Designing a minibinder against a Micrococcaceae DUF4352 domain-containing protein

Target sequence: MASTSSEGAGTSSGSYKVAAWALPISEAGDKLGTVKGDSFSVDIYQVATDVASKDSMFVDKDTKENLLKKGDPVVYLNYVVTNTSSAEIPLSHSLITPNAKYTDWKYLGGMPSDSSSDGYKKHGLSSSGVKLKEKDPFVLKPGESFNIAENFAYTAGKETEIKVTMTPQGADGDLDHDKKETAETTVTLK

Starting binder: QIYEGDLKYFLMPFLKKLKEKYGPKVTPKLKDYDQEDLKEFMKDFFKKFGDPDEQEMLRKFLNQ

Predicted starting complex, target first:
């Protein structure tokens, strides 16, 4: 199916063509931006805010304070990945890896997240992207899309770096590190 | 699957190694995590701190 894009008063991405192995794509939320690699693009949506269900396992080394405490605000982002090339992309279970970090964040690894399966389900999202028991390679055909989500500690209005890494599967079934693509952009949370 | 049962049991050596590597930045509060939340934690942790092959191995394990 061909999609028609229009640039009207707001953002529009048209319909996504969902890969056969992928979970349904959520189009909920406000589009914050798009990050583009050489063979793919990622539309970034701010879907929801919520509260952390439990203390995270991460603390400040010196103060011992949790970097995300139960009840602290979290934001759910959804990443819709599309193969923008003319070739199939054979993905493994890592698919594509988005990671968000506020531009002034001082801790390693990016923003702390709430480890809550129910939180993702509540918002119609998944951190996995693949239907259960589907077998790799997860071939993303030209023009096909999938989505995966993440949550993390939320402060409205923050400038946020979104870094995306894609390492396709090689013919031997292992990650083909020579074909790794990375891309990044900065968005502002609402 | 050979990984049936209590994911907390498989996590303990991993969390100990993480605490040693990262010092007091990681505190294990496993009592607050059911099995599905532990899967969310593991995916998140390996995404942020694991190398790409470690992340792949974990996600393959979780989807089998």
């Amino acid at each position: 199916m061909a999609s028609t894009s229009s640039e009207g008063a707001g953002t529009s991405s048209g319909s996504y063509k969902v890969a056969a192995w992928a979970l349904p794509i959520s189009e909920a939320g406000d589009k914050l931006g798009t990050v583009k690699g050489d063979s793919f693009s990622v539309d970034i949506y701010q879907v929801a805010t919520d509260v952390a269900s439990k203390d995270s396992m991460f603390v400040d080394k010196d103060t011992k304070e949790n970097l995300l405490k139960k009840g602290d605000p979290v934001v759910y982002l959804n990443y819709v990945v599309t193969n923008t090339s003319s070739a199939e992309i054979p993905l493994s279970h890592s698919l594509i890896t988005p990671n968000a970090k506020y531009t002034d964040w001082k801790y390693l690894g990016g923003m702390p997240s709430d480890s809550s399966s129910d939180g993702y389900k509540k918002h119609g999202l998944s951190s996995s992207g693949v239907k259960l028991k589907e077998k790799d390679p997860f071939v993303l055909k030209p023009g096909e899309s999938f989505n995966i989500a993440e949550n993390f500690a939320y402060t409205a209005g923050k400038e946020t770096e979104i870094k995306v890494t894609m390492t396709p599967q090689g013919a031997d079934g292992d990650l083909d590190h020579d074909k790794k693509e990375t891309a990044e952009t900065t968005v502002t949370l609402k | 699957q050979i990984y049936e049962g209590d994911l907390k049991y498989f996590l303990m050596p991993f969390l100990k190694k993480l605490k040693e590597k990262y010092g007091p930045k990681v505190t294990p509060k496993l009592k607050d995590y059911d099995q599905e939340d532990l899967k969310e934690f593991m995916k998140d942790f390996f995404k942020k701190f694991g190398d790409p092959d470690e992340q792949e191995m974990l996600r393959k394990f979780l989807n089998q």

All structures and binding effects described here are computed predictions, not laboratory measurements.

The first mutant, L30F/D32E/D37E, is predicted to bind much worse than the starting design. Originally, binder L30 rests on target M57, while binder D37 forms a salt bridge with target K54 and a hydrogen bond to the S117 backbone. Longer side chains may not fit here, but the mutant has no reliable pose to show which substitution matters.

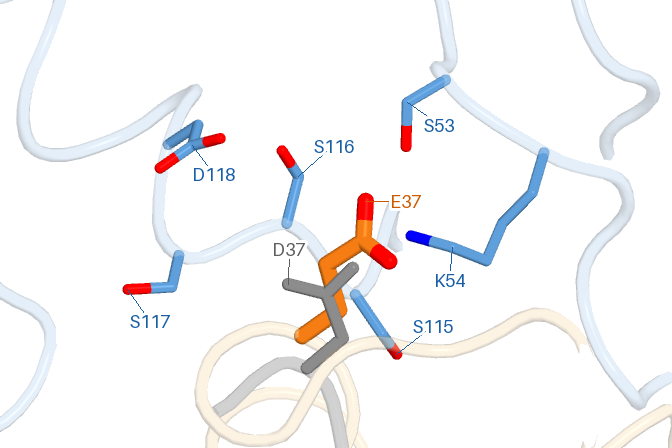
D37E, laid onto the earlier pose near target K54, S115 and S117, with the old side chain gray, the new one orange and target residues blue. Here and below, any dashes link polar atoms that lie close in one sampled model; the text follows the consensus of the predictions, so the two can differ.

Q55S is predicted to destabilize the complex severely. The binder's glutamine hydrogen-bonds to target T97, which serine is probably too short to reach. The pose also shifts, and binder V26 and T27 lose their hold on target F58 and M57, so the cost may extend beyond the missing bond.

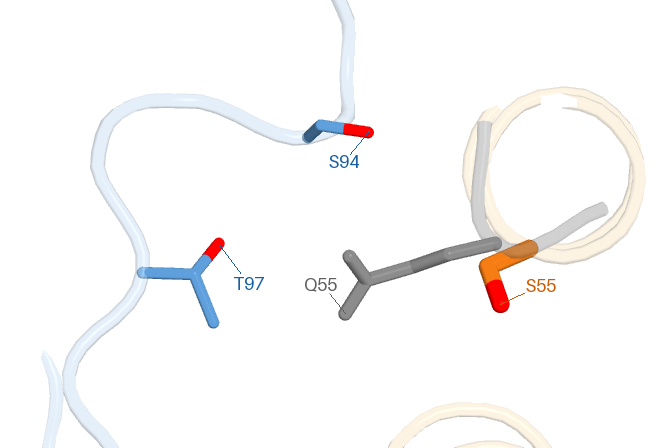
Q55S with target S94 and T97.

With E40D, predicted binding is far worse. Binder E40 lies against target S115, S117 and Y120 and hydrogen-bonds to S127. Aspartate keeps the charge but is one carbon shorter, which suggests that reach matters, although the mutant's pose is too uncertain to confirm it.

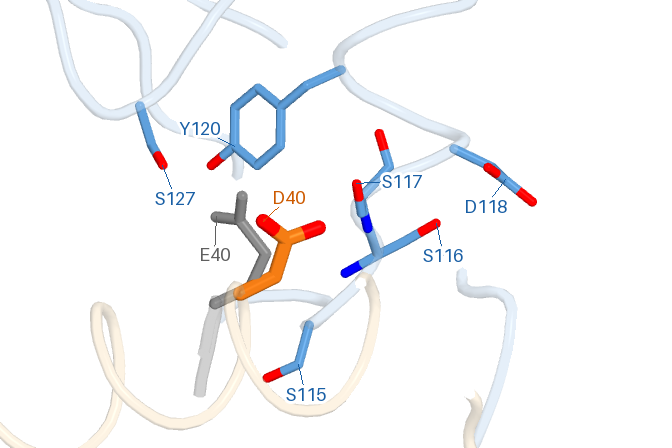
E40D, laid onto the earlier pose beside target S115, S117, Y120 and S127.

T27N/E40V/K43R is also predicted to bind much worse. Binder N27 keeps the backbone bond to target M57 but loses threonine's packing. Valine cannot make the binder's E40 hydrogen bond to target S127, and binder R43 merely leans on S128 where lysine bonded to both serines. Losing this polar network is a plausible cause.

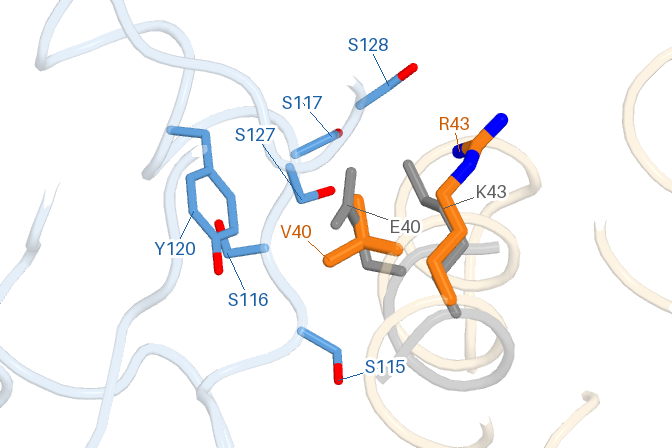
E40V and K43R with target S117, Y120, S127 and S128.

K25R/E40R/R59D is predicted to destabilize the complex greatly, and it yields no dependable pose. It reverses the charges of binder E40 and R59, which both hydrogen-bond to target S127, and alters binder K25 beside target K61. Either reversal could be responsible.

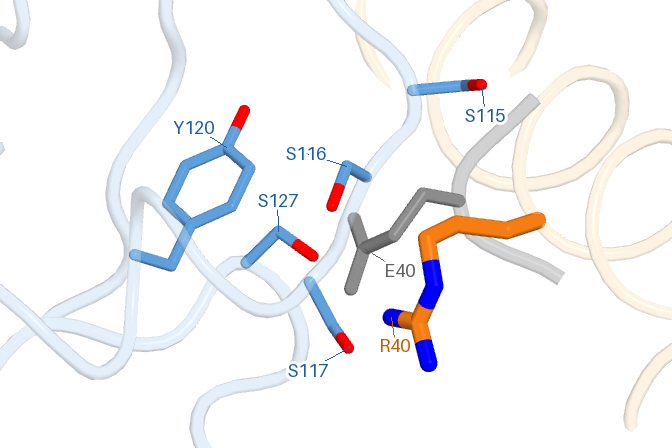
E40R with target S115, S117, Y120 and S127.

For P24D/Y33W/K43T, the prediction is again much worse binding. Binder D24 gains contact with target K61, and binder W33 covers target K54, M57 and S115 as tyrosine did. The short threonine at binder position 43, however, loses the hydrogen bonds to target S127 and S128, which may contribute.

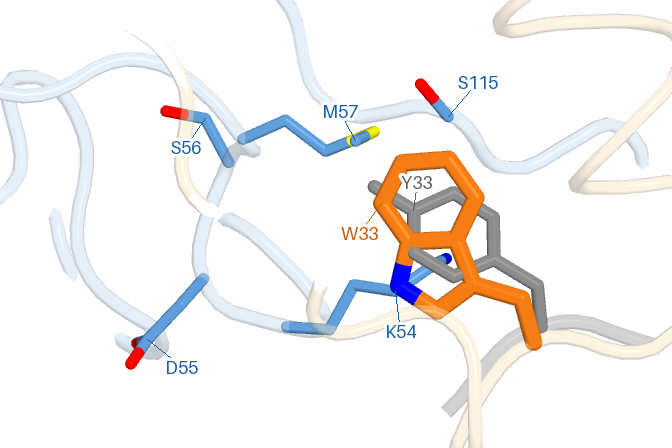
Y33W with target K54, M57 and S115.

K25V/T27N/E56D is predicted to bind better. Binder V25 keeps its backbone bond to target V59 and adds side-chain packing there, while binder N27 preserves the backbone bond to target M57. Valine suits a strand and removes a positive charge beside target K61, which might explain the gain. Binder D56 still bonds to target S92 and H93 but gives up S94 and L175. The effects cannot be separated, and all three substitutions carry forward as the current lead.

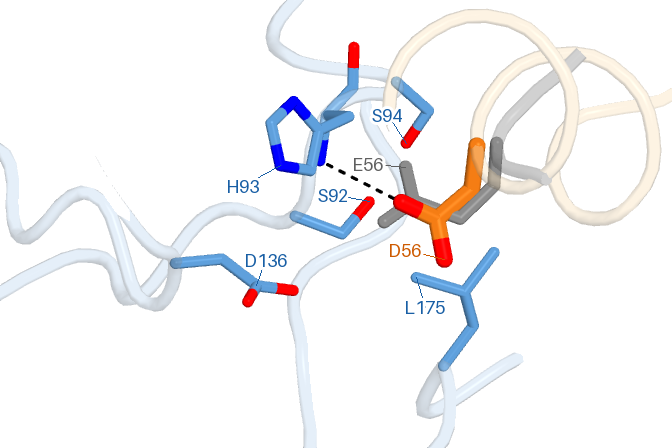
E56D with target S92, H93, S94, D136 and L175.

Against this lead, F41I/D56S/Q64K is predicted to bind far worse. Binder F41 sits on target M57 and F58, whereas isoleucine contacts S115 instead. Serine at binder position 56 retains the bonds to target S92 and H93, and binder K64 has no stable partner. The pose shifts and the binder's strand leaves target F58, perhaps because the aromatic ring supported that hydrophobic cluster.

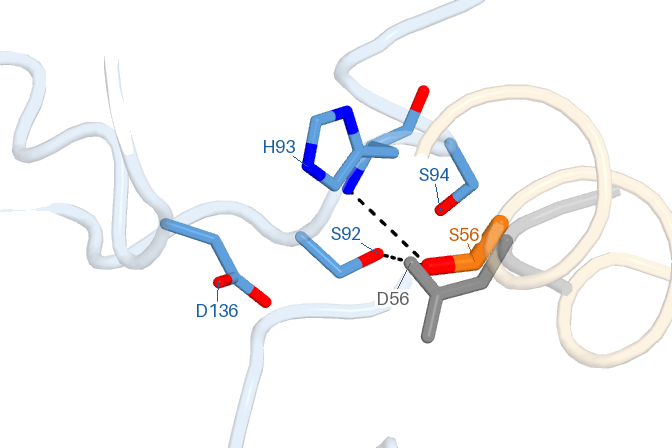
D56S with target S92, H93, S94 and D136.

K19R/V25E/E36T is predicted to destabilize the complex. Binder positions 19 and 36 only graze the target before and after. Binder E25 loses valine's backbone bond to target V59 and its packing on K61, so weaker strand pairing is the likeliest explanation.

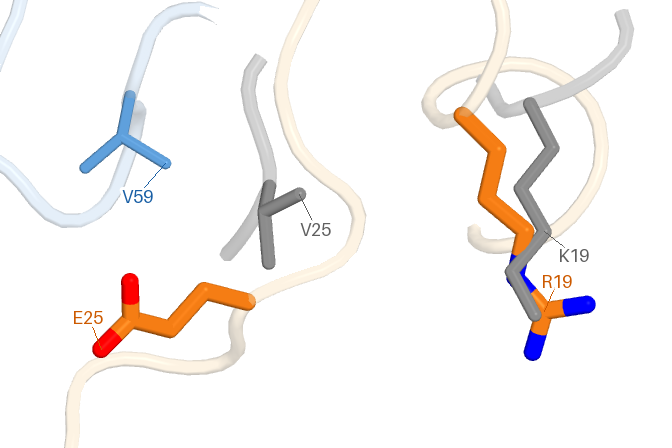
V25E and K19R with target V59, the old binder laid onto the new pose.

G23A/K43H/P52M leaves predicted binding about the same and is not kept. Binder position 23 stays peripheral, H43 trades lysine's hydrogen bonds for packing on target S127, and M52 only brushes target T167, where proline packed. New contacts from binder E20 and Y22 to target K106 through L108 may offset these losses.

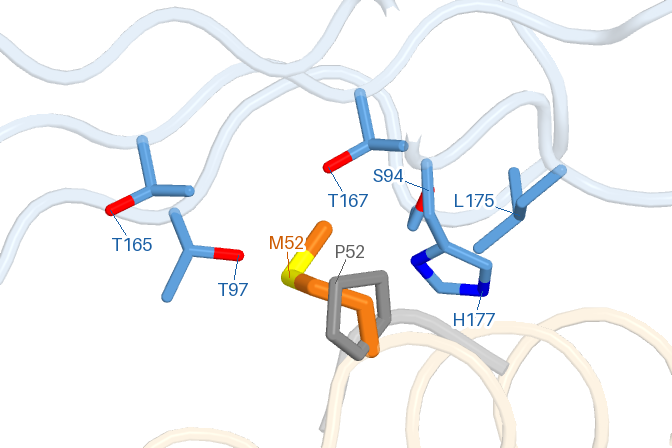
P52M with target T97, T167, L175 and H177.

N27M/K48T/R59S is predicted to bind worse. Binder M27 loses the backbone bond to target M57. Binder T48 contacts target F58 in place of lysine's hydrogen bonds to M111 and S113, while binder S59 still meets target H93. The pose moves and the strand pairing slips, with binder V26 now bonding to target M57, which may account for the decline.

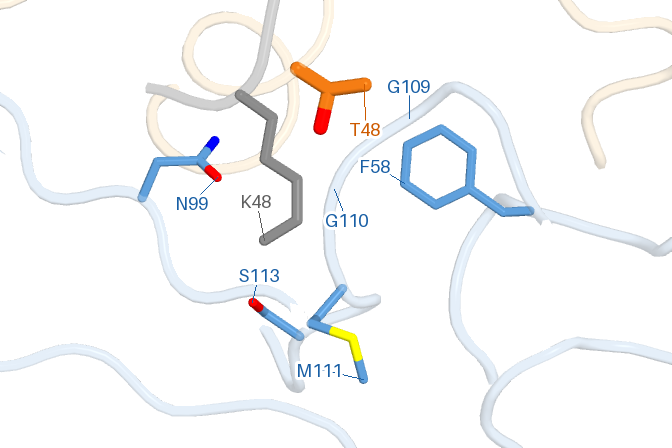
K48T with target F58, G109, M111 and S113.

E40H is predicted to destabilize the complex sharply. The binder's histidine keeps glutamate's packing on target S115, S117 and Y120 and even the hydrogen bond to S127, so the local contacts do not explain the result. Taken with E40D, it suggests that both the charge and the length of glutamate matter.

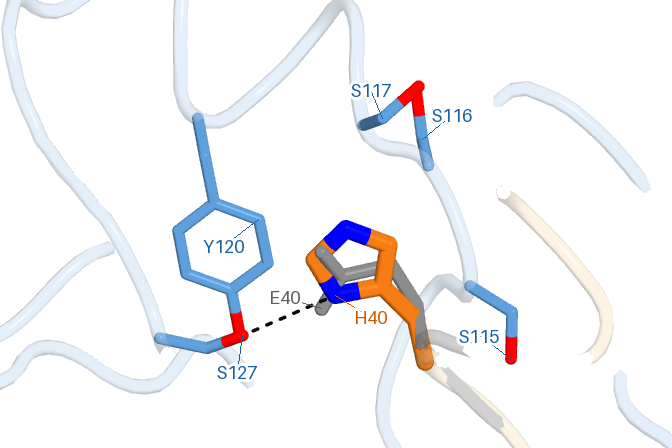
E40H with target S115, S117, Y120 and S127.

Predicted binding is worse for L7Y/V26L/L30E. Binder position 7 stays off the interface, L26 packs on target M57 and F58 as valine did, and position 30 remains marginal. Nearby, binder P24 loses target F58 and binder V25 loses target K61. A charge beside the nonpolar target M57 may be unfavorable, but no single cause stands out.

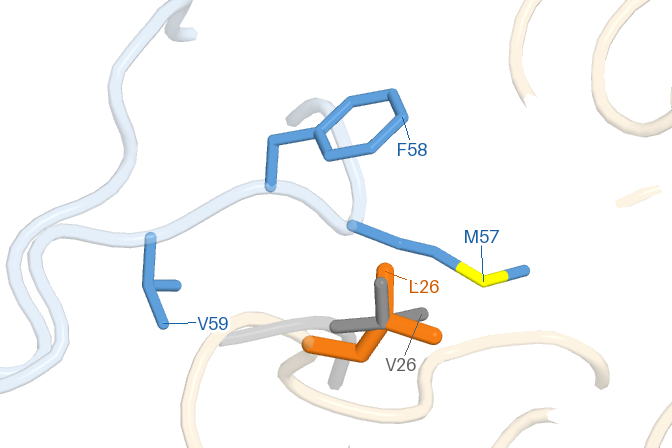
V26L with target M57, F58 and V59.

P24E/D32A/E36M is predicted to bind much worse. Binder P24 nestles against target F58, L67 and Y107, and glutamate retains only Y107, probably because a charged group suits this hydrophobic patch poorly. Binder A32 also loses aspartate's contact with target K54, while position 36 remains at the fringe.

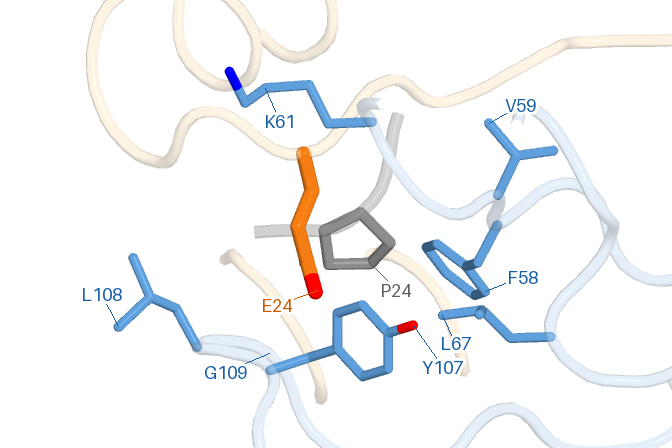
P24E with target F58, L67 and Y107.

P24L is predicted to stabilize the complex. The binder's leucine packs on target L67 and Y107, though it lacks proline's contact with F58. Binder G23 gains a backbone bond to target K61, and binder K19 now rests against that residue. Replacing the rigid proline probably lets the strand pairing extend while keeping a nonpolar side chain on the patch. This mutant becomes the current lead.

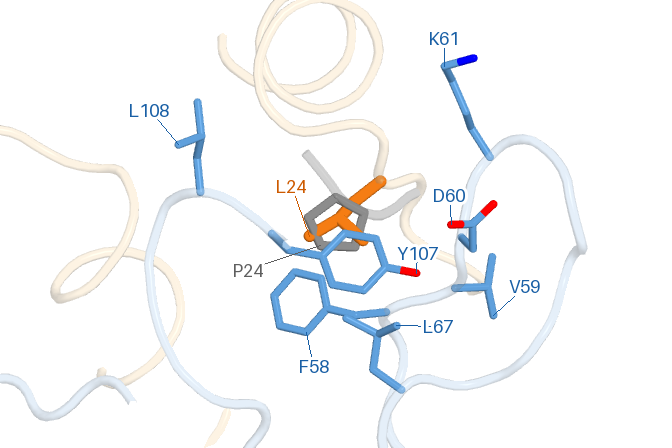
P24L with target F58, K61, L67 and Y107.

L24E/Y33I/K47E is predicted to bind far worse, with no trustworthy pose. It places a charge at the patch that binder L24 covers and removes the binder Y33 hydrogen bond to the target D55 backbone. It also turns binder K47, the salt-bridge partner of target E150, into an acid that would be expected to repel it.

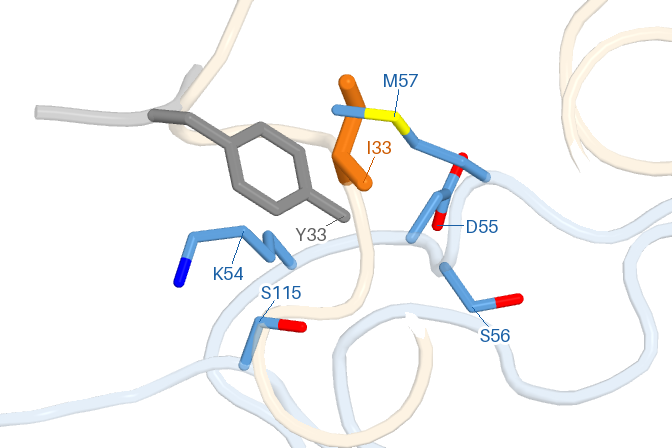
Y33I, laid onto the earlier pose near target K54, D55, M57 and S115.

V26L/Y33L/K43R is predicted to bind better and becomes the current lead. Binder L26 keeps target F58 but leaves M57. Binder L33 packs on target K54 and M57 without tyrosine's hydrogen bond, and binder R43 bonds to target S127 while lying against S128. Binder L24 and N27 gain packing on target F58 and M57, respectively, so a closer strand fit may be the benefit. V26L and K43R each appeared in a poorer mutant, so their value may depend on context.

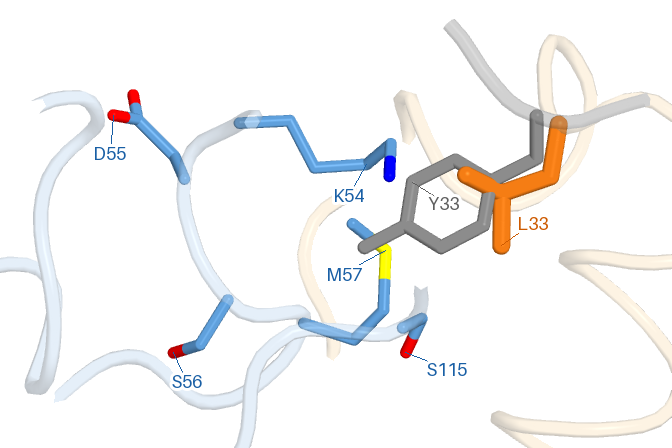
Y33L with target K54, D55, M57 and S115.

I2L/D32K/F45A is predicted to destabilize the complex. Binder positions 2 and 32 make no lasting target contact in either form. Binder A45 still touches target F58 but offers much less surface than phenylalanine, and binder L24 loses target Y107. Thinner hydrophobic packing is a reasonable explanation.

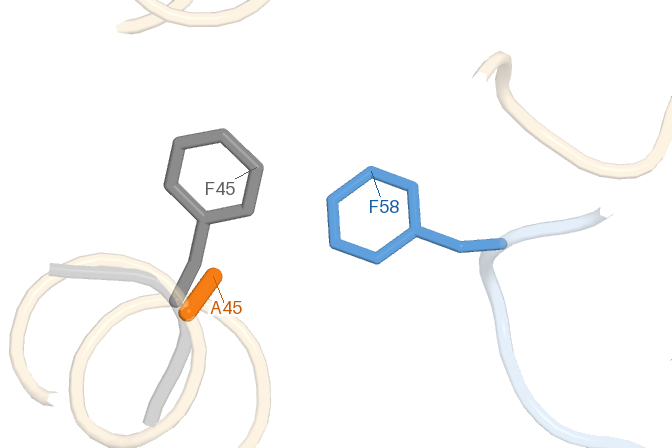
F45A with target F58.

The best design overall carries P24L/K25V/V26L/T27N/Y33L/K43R/E56D. It is predicted to bind much better than the starting design, with a confidently modelled interface.

Final binder: QIYEGDLKYFLMPFLKKLKEKYGLVLNPKLKDLDQEDLKEFMRDFFKKFGDPDEQDMLRKFLNQ

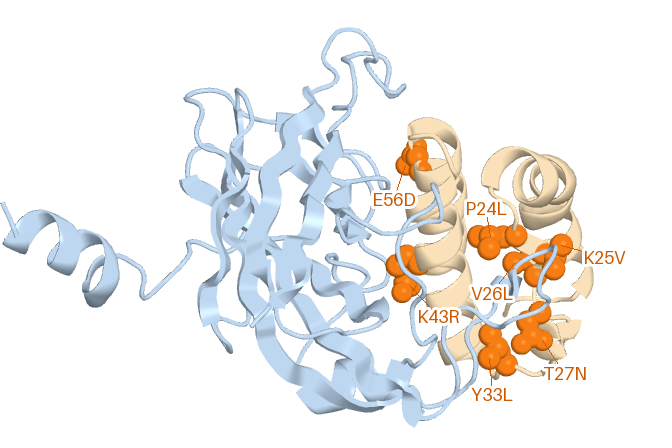
The final complex, with the target pale blue, the binder pale orange and side chains that differ from the start as orange spheres.

The predictions favor a binder that pairs backbone to backbone with target M57, V59 and K61, using binder residues 23 to 27. Nonpolar side chains suit this strand, with leucine at 24 against target F58, L67 and Y107, and valine at 25 against target V59. Binder L26, L33, F41, F45 and F49 complete the hydrophobic cover over target M57 and F58.

Around that core, the predictions favor polar side chains with enough reach. The clearest cases are binder E40 at target S127 and binder Q55 at target T97, where every single substitution tried is predicted to be very costly. Supporting roles fall to binder D37 and K47, which form salt bridges with target K54 and E150, and to binder R43, K48 and D56, which hydrogen-bond to target S127, S113 and S92. On evidence from combined substitutions only, the predictions also argue against acids at binder positions 24, 25 and 47, and against replacing binder F41 or F45 with smaller side chains.